Reshaping a minibinder against a DUF4251 protein

The surface covered by the binder is a patch of largely nonpolar beta strands, bordered by loops and a stretch of helix that carry polar and charged side chains. It belongs to a DUF4251 domain-containing protein from Phocaeicola barnesiae, shown here as what may be a single domain. The binder has 67 residues in three helices. All structures are modeled, and every verdict on binding is a prediction drawn from them rather than a measurement.

Target sequence: MRKCSLICLLLFCVLAGKAQVKKQVLMNVYAANAGLAALDGDEALRKAQLVTSNGTTIEYDLAKKEIRLHIHLPEKHDLFYIDKVEKDSNGNTVYQCTGASQQGKVEIVAFQSGDVILAAIDRGVIFMISNKSKLEMLEGE

Starting binder: DERRREKKELIEILFAFAIVFGLDEEEMKELLKEVLKDIDEEEVEEVVERYAILRELFEEYREEEQQ

This is the structural model for those sequences.
Amino acid sequence: MRKCSLICLLLFCVLAGKAQVKKQVLMNVYAANAGLAALDGDEALRKAQLVTSNGTTIEYDLAKKEIRLHIHLPEKHDLFYIDKVEKDSNGNTVYQCTGASQQGKVEIVAFQSGDVILAAIDRGVIFMISNKSKLEMLEGE
Amino acid sequence: DERRREKKELIEILFAFAIVFGLDEEEMKELLKEVLKDIDEEEVEEVVERYAILRELFEEYREEEQQ
Repeated sequence: MRKCSLICLLLFCVLAGKAQVKKQVLMNVYAANAGLAALDGDEALRKAQLVTSNGTTIEYDLAKKEIRLHIHLPEKHDLFYIDKVEKDSNGNTVYQCTGASQQGKVEIVAFQSGDVILAAIDRGVIFMISNKSKLEMLEGE
Repeated sequence: DERRREKKELIEILFAFAIVFGLDEEEMKELLKEVLKDIDEEEVEEVVERYAILRELFEEYREEEQQ
């Protein structure tokens, strides 16, 4: 076996690992009542409250089956283990997750638009993470 | 009273955010002041005290579930 082929294989594995990590930054986090959202999503969105607008980083590491959330101000870092990956009928990616700490079961929906919903149903809340204002989100539907 | 109901609902949502993301009392105080801009210091302290009790109960619940 040639040493050059082994070196190329090792380099390919490293590049493939990095290519599996996706990162996005979204400015706003809105929170809404989960029960209302299950009954009437438009009303839940209208009543959703802006919680922070200091930026939130979301990192998807499929190789480790992890999603990392970094909220700026207050400085919070949260880890979610991916239990299952699926697609919804609109082509959005749905991550069924378990929080590593206090979050419990969480569903993270990555929309093709770049928007993200993090549903903490066991805590009665959903989070909408987006660069859009609330008015822009309402117009999008 | 409509405004009071809306404020109560917002505080409940902020409690949920704080529990999910593990805010301590200082972080909760800063959050309340930023989101509820006309909240006074006395009310902030009362809400933070309620949050601290809720967080302690939640932590006890989690520890019991893990045993």

Every mutation is made in the binder. Each mutant is compared with the reference, the best design so far, which at first is the starting binder.

What happens on changing leucine 23 to phenylalanine? Predicted binding is weaker. Leu23 sits in the loop after the first helix, against the target's Pro74 and Lys76. The mutant cannot be placed with confidence, so its contacts are unknown, but a rigid ring may fit this spot less well than a branched chain.

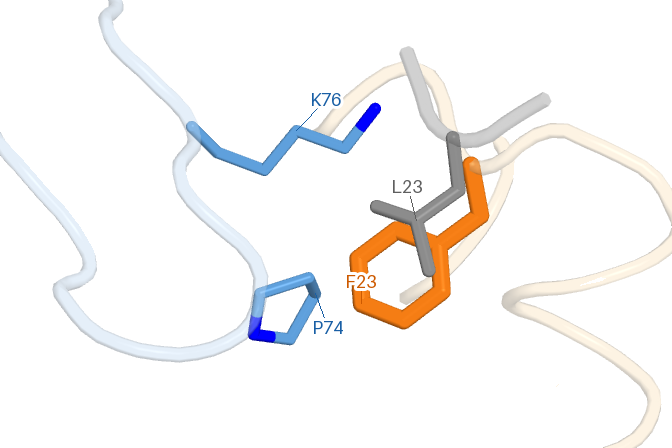
Leucine 23 to phenylalanine beside the target's Pro74 and Lys76, with the old side chain gray, the new one orange and target residues blue. These views use one predicted model apiece and draw its polar contacts as dashes; the discussion ignores those that don't recur across predictions.

Does phenylalanine 21 to tyrosine, in the first helix, make a difference? The mutant is expected to be a much weaker binder. Phe21 nestles among the target's Leu69, Ile71, Asp78 and Phe127. No reliable pose emerges for tyrosine, whose hydroxyl may be costly to bury in such oily surroundings.

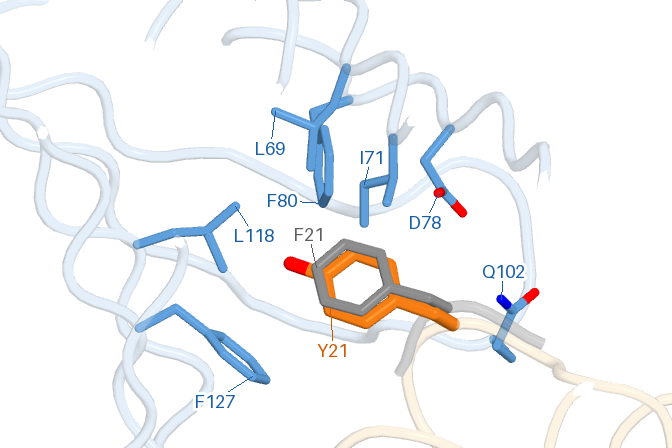
Phenylalanine 21 to tyrosine, overlaid on the reference pose, with target residues including Leu69, Ile71, Asp78 and Phe127.

One turn back, how does phenylalanine 17 to glutamate fare? It is strongly disfavored by the calculation. The original ring lies on the target's Val51, Ile71 and Phe127, all nonpolar. The mutant's placement is uncertain, but glutamate would probably give up that packing and bring a charge with nothing there to balance it.

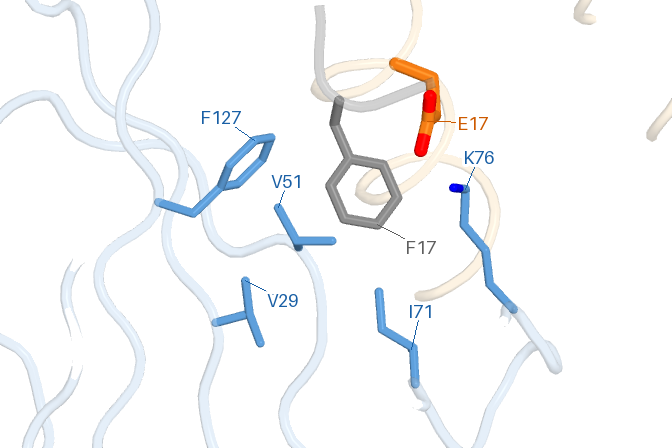
Phenylalanine 17 to glutamate near the target's Val51, Ile71 and Phe127.

What about arginine 62 to tryptophan, in the third helix? Predicted binding is essentially unchanged, and the reference stays. Arg62 hydrogen-bonds to the backbone of the target's Ser101 and leans on Gln102. Tryptophan loses that bond but rests against both residues, while the binder's Ile19 gains a backbone hydrogen bond with Gln102. The gains and the loss may cancel.

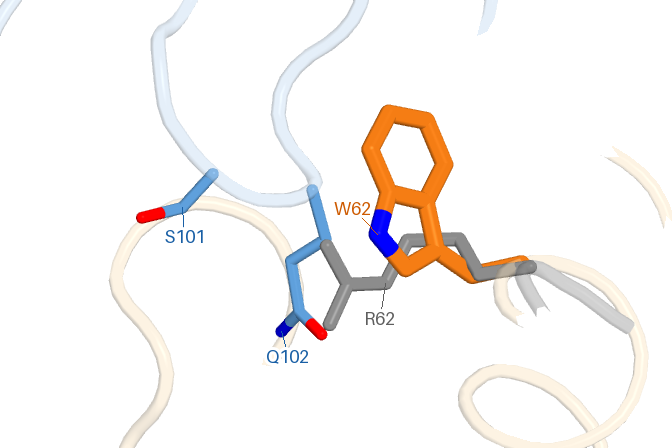
Arginine 62 to tryptophan beside the target's Ser101 and Gln102.

Back in the loop, what does leucine 23 to glutamine do? It is expected to hurt badly, and the model settles on no convincing pose. Leucine offers a nonpolar surface to the target's Pro74 and Lys76, and a polar amide is probably a poor substitute.

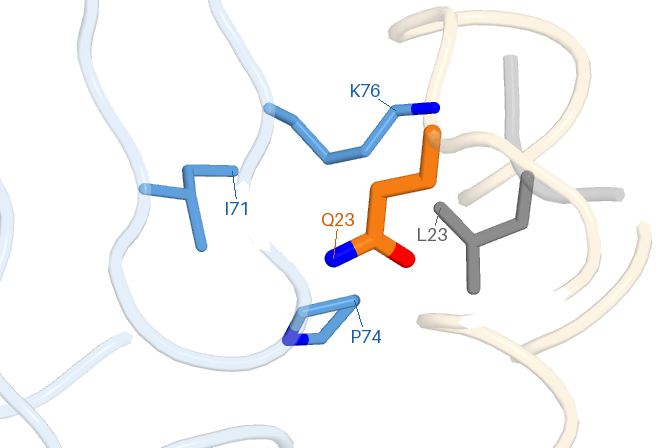
Leucine 23 to glutamine, overlaid on the reference pose, with the target's Ile71, Pro74 and Lys76.

How does the second helix take leucine 31 to tyrosine? This mutant is a poorer predicted binder. Leu31 only grazes the target's Val51, and tyrosine yields no dependable pose, so the contacts do not explain the loss.

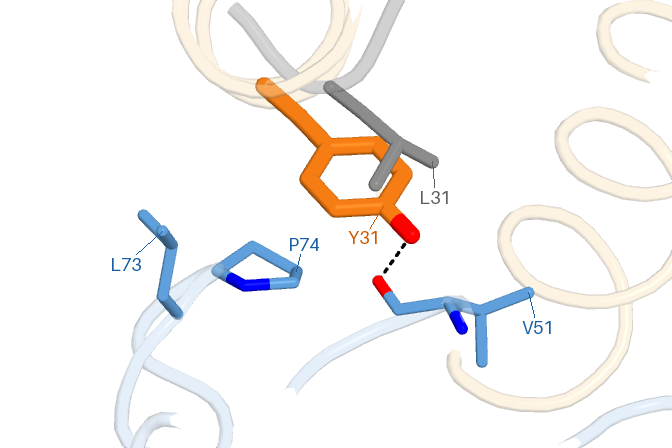
Leucine 31 to tyrosine near the target's Val51, Leu73 and Pro74.

What follows from valine 20 to leucine, in the first helix? Predicted binding is much weaker. Val20 touches the target's Gln103, Arg123 and Phe127 and makes a backbone hydrogen bond with Gln102. The leucine mutant has no trustworthy pose. Since both side chains are nonpolar, the difference may lie in shape.

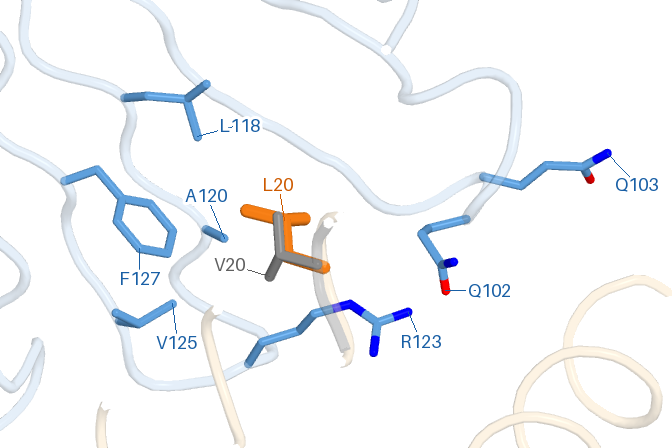
Valine 20 to leucine amid target residues including Gln102, Gln103, Arg123 and Phe127.

Next door, does isoleucine 19 to leucine matter? The calculation disfavors it and leaves the binder's position in doubt. Ile19 merely brushes the target's Gln102 and Arg123, so its contacts give no clear reason why an isomer should do worse.

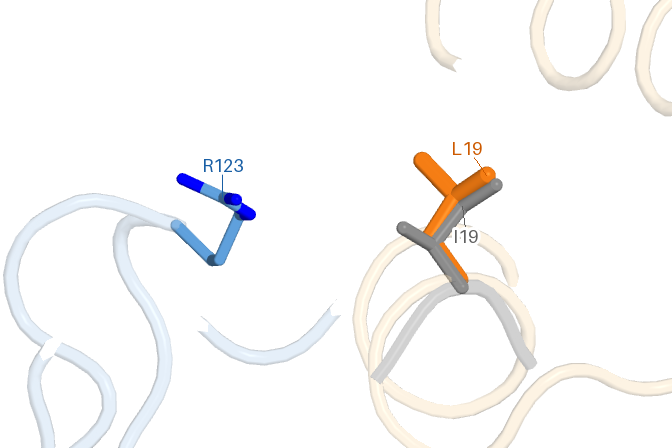
Isoleucine 19 to leucine near the target's Arg123.

What is the effect of phenylalanine 58 to tyrosine, in the third helix? The mutant is expected to be a weaker binder. Phe58 lies against the target's Gln102 and Arg123. Polar neighbors might seem to welcome a hydroxyl, but perhaps it finds no room or partner; with the pose unresolved, that remains a guess.

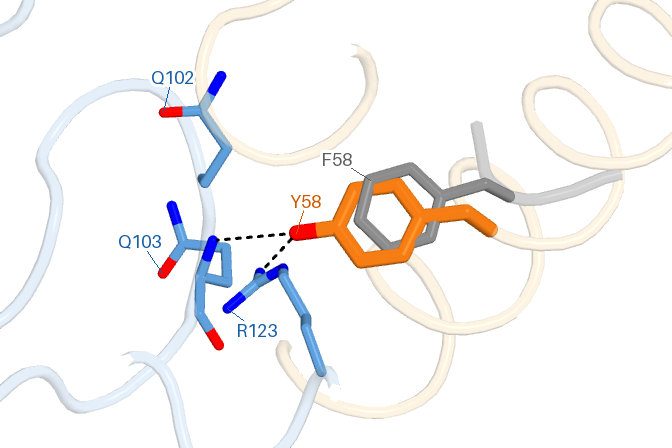
Phenylalanine 58 to tyrosine beside the target's Gln102, Gln103 and Arg123.

And glutamate 27 to tryptophan, in the second helix? It is a far poorer predicted binder. Glu27 touches the target's Pro74 and forms a salt bridge with Lys76. The mutant's contacts cannot be assigned reliably, but neutral tryptophan cannot make that bridge, a likely source of the loss.

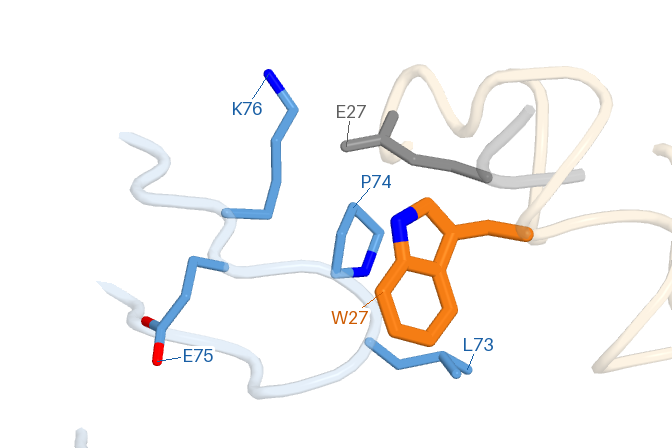
Glutamate 27 to tryptophan beside the target's Leu73, Pro74, Glu75 and Lys76.

Where does leucine 23 to asparagine lead? Predicted binding is far weaker, with no firm pose. Asparagine is close to leucine in shape but polar, so, as with glutamine, the trouble is probably the loss of nonpolar contact with the target's Pro74 and Lys76.

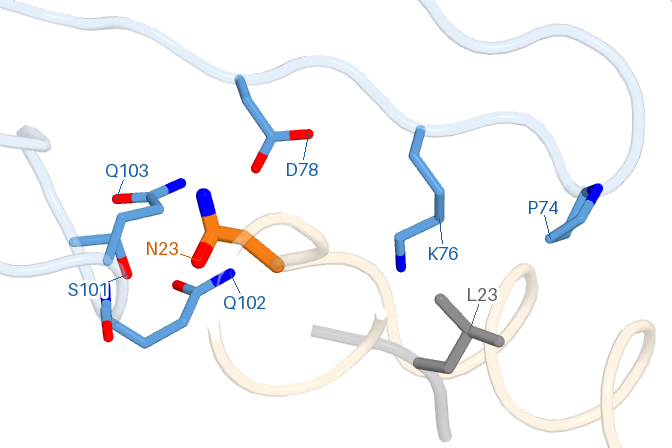
Leucine 23 to asparagine, overlaid on the reference pose, with target residues including Pro74 and Lys76.

How is isoleucine 19 to asparagine received? It is expected to hurt, and the placement is again doubtful. The faint contact of Ile19 with the target's Gln102 and Arg123 explains little. Because leucine also loses, isoleucine's particular shape may matter, possibly within the binder itself.

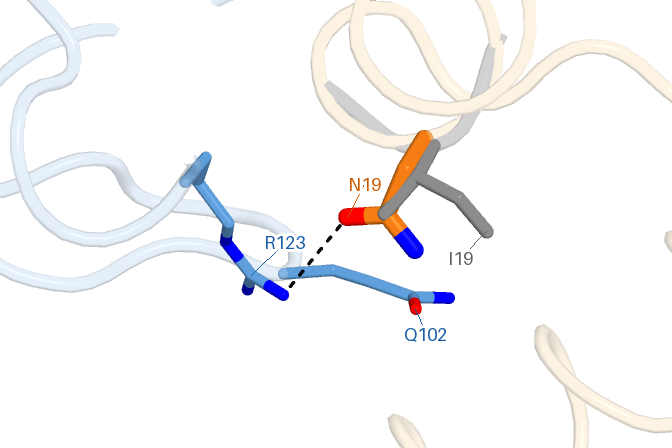
Isoleucine 19 to asparagine near the target's Gln102 and Arg123.

What comes of phenylalanine 21 to serine? The calculation heavily disfavors it and finds no secure pose. Serine would presumably leave a gap where the ring meets the target's Leu69, Ile71, Asp78 and Phe127. Taken with tyrosine, this suggests a site that needs bulk without polarity.

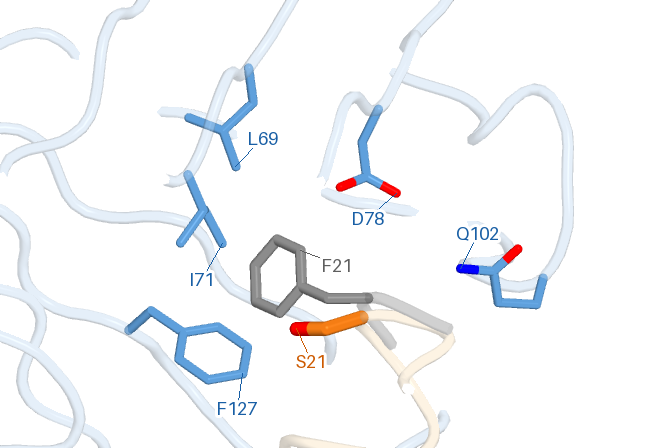
Phenylalanine 21 to serine, overlaid on the reference pose, with target residues including Leu69, Ile71, Asp78 and Phe127.

What does valine 20 to phenylalanine bring? The mutant is expected to be a much stronger binder, and it becomes the reference. Phe20 keeps valine's contacts with the target's Gln103, Arg123 and Phe127 and the backbone bond with Gln102, and also reaches Phe80, Val106, Leu118 and Ala120. Elsewhere, the binder's Glu65 gains a salt bridge with the target's Arg123. The ring appears to fill a nonpolar pocket that valine leaves partly empty. Leucine's loss here suggests that extra size is not enough, and that the ring's flat shape or reach counts.

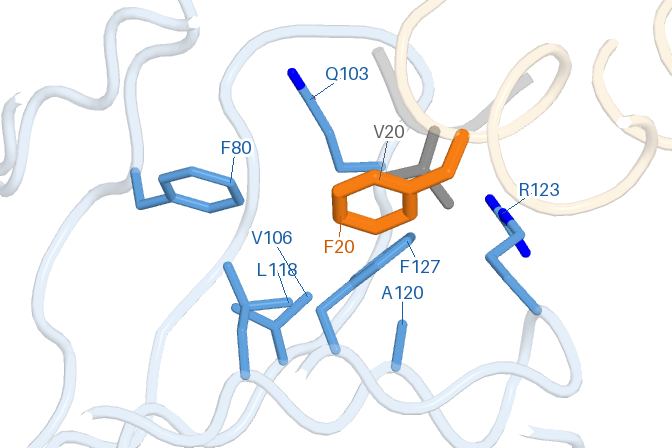
Valine 20 to phenylalanine among the target's Phe80, Gln103, Val106, Leu118, Ala120, Arg123 and Phe127.

With Phe20 in place, how does glutamate 27 to aspartate compare? Predicted binding is much weaker. Asp27 still touches the target's Pro74, but the salt bridge with Lys76 is gone. Aspartate keeps the charge on a shorter chain, so together with tryptophan it suggests that both charge and length are needed.

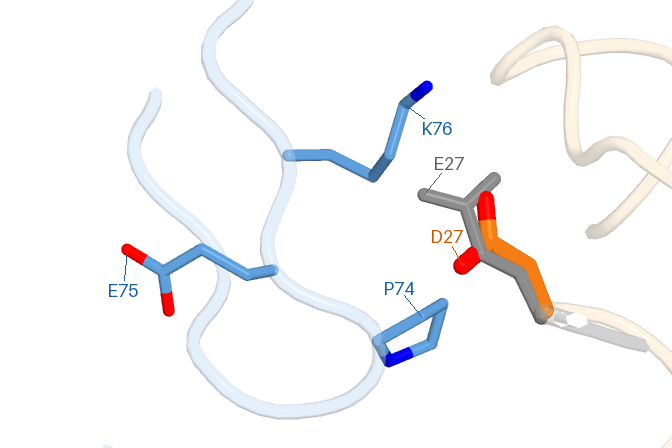
Glutamate 27 to aspartate beside the target's Pro74, Glu75 and Lys76.

What does leucine 23 to phenylalanine do in this newer reference? It is expected to hurt considerably. This time the contacts can be read: the ring meets the target's Pro74 and Lys76 as leucine does, but the binder's Phe17 loses the contact it has with Pro74 in the reference. The larger side chain may disturb nearby packing while reaching nothing new.

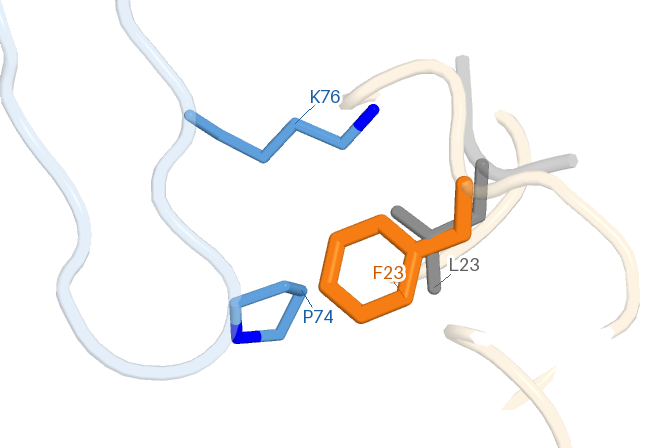
Leucine 23 to phenylalanine beside the target's Pro74 and Lys76.

How does alanine 16 to leucine, in the first helix, turn out? Predicted binding is stronger, and the mutation is kept. Both side chains rest on the target's Val125, and the binder's Phe20 now touches that valine too. Leucine probably covers it more fully, extending the nonpolar patch beside the pocket.

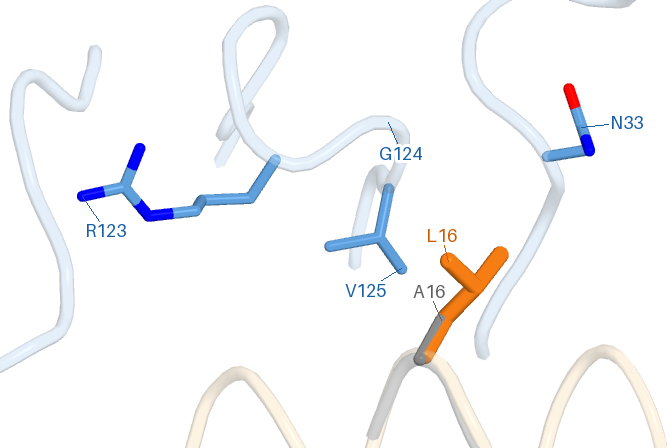
Alanine 16 to leucine near the target's Asn33, Arg123, Gly124 and Val125.

The best design overall combines valine 20 to phenylalanine with alanine 16 to leucine. It is a far better predicted binder than the start, with a confidently modeled interface.

Final binder: DERRREKKELIEILFLFAIFFGLDEEEMKELLKEVLKDIDEEEVEEVVERYAILRELFEEYREEEQQ

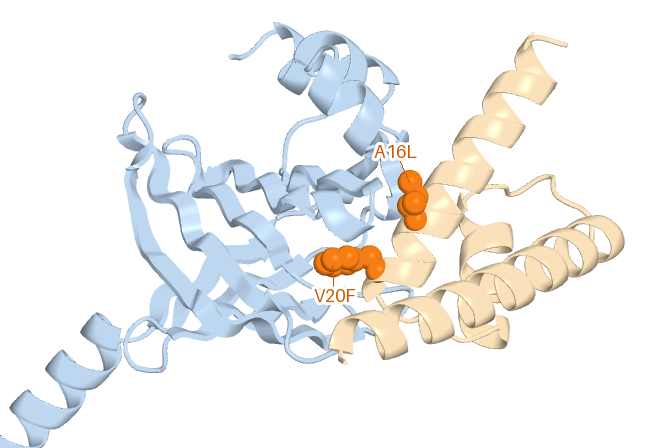
The final complex, with the target pale blue, the binder pale orange and the side chains changed from the start as orange spheres.

For this target, the predictions favor a nonpolar face on the binder's first helix. Phe17 covers the target's Val51, Ile71 and Phe127, Phe21 lies beside Leu69 and Ile71, and Phe20 occupies the pocket lined by Phe80, Val106, Leu118 and Ala120. Leucine is preferred to alanine at binder position 16, over the target's Val125. The binder's Leu10, Ile13 and Leu14 extend this face, though they are untested.

At the target's Pro74 and Lys76, the predictions favor leucine at binder position 23 and a glutamate at 27, long enough for the salt bridge. By the target's Gln102 and Arg123, they favor keeping the binder's Ile19 and Phe58, while position 62 accepts arginine or tryptophan. They weigh against polar groups at binder positions 17, 21 and 23, a ring at 23, tyrosine at 31 or 58, and leucine at 20. Even conservative swaps can be costly in these models, so a side chain should match its site in shape as well as chemistry.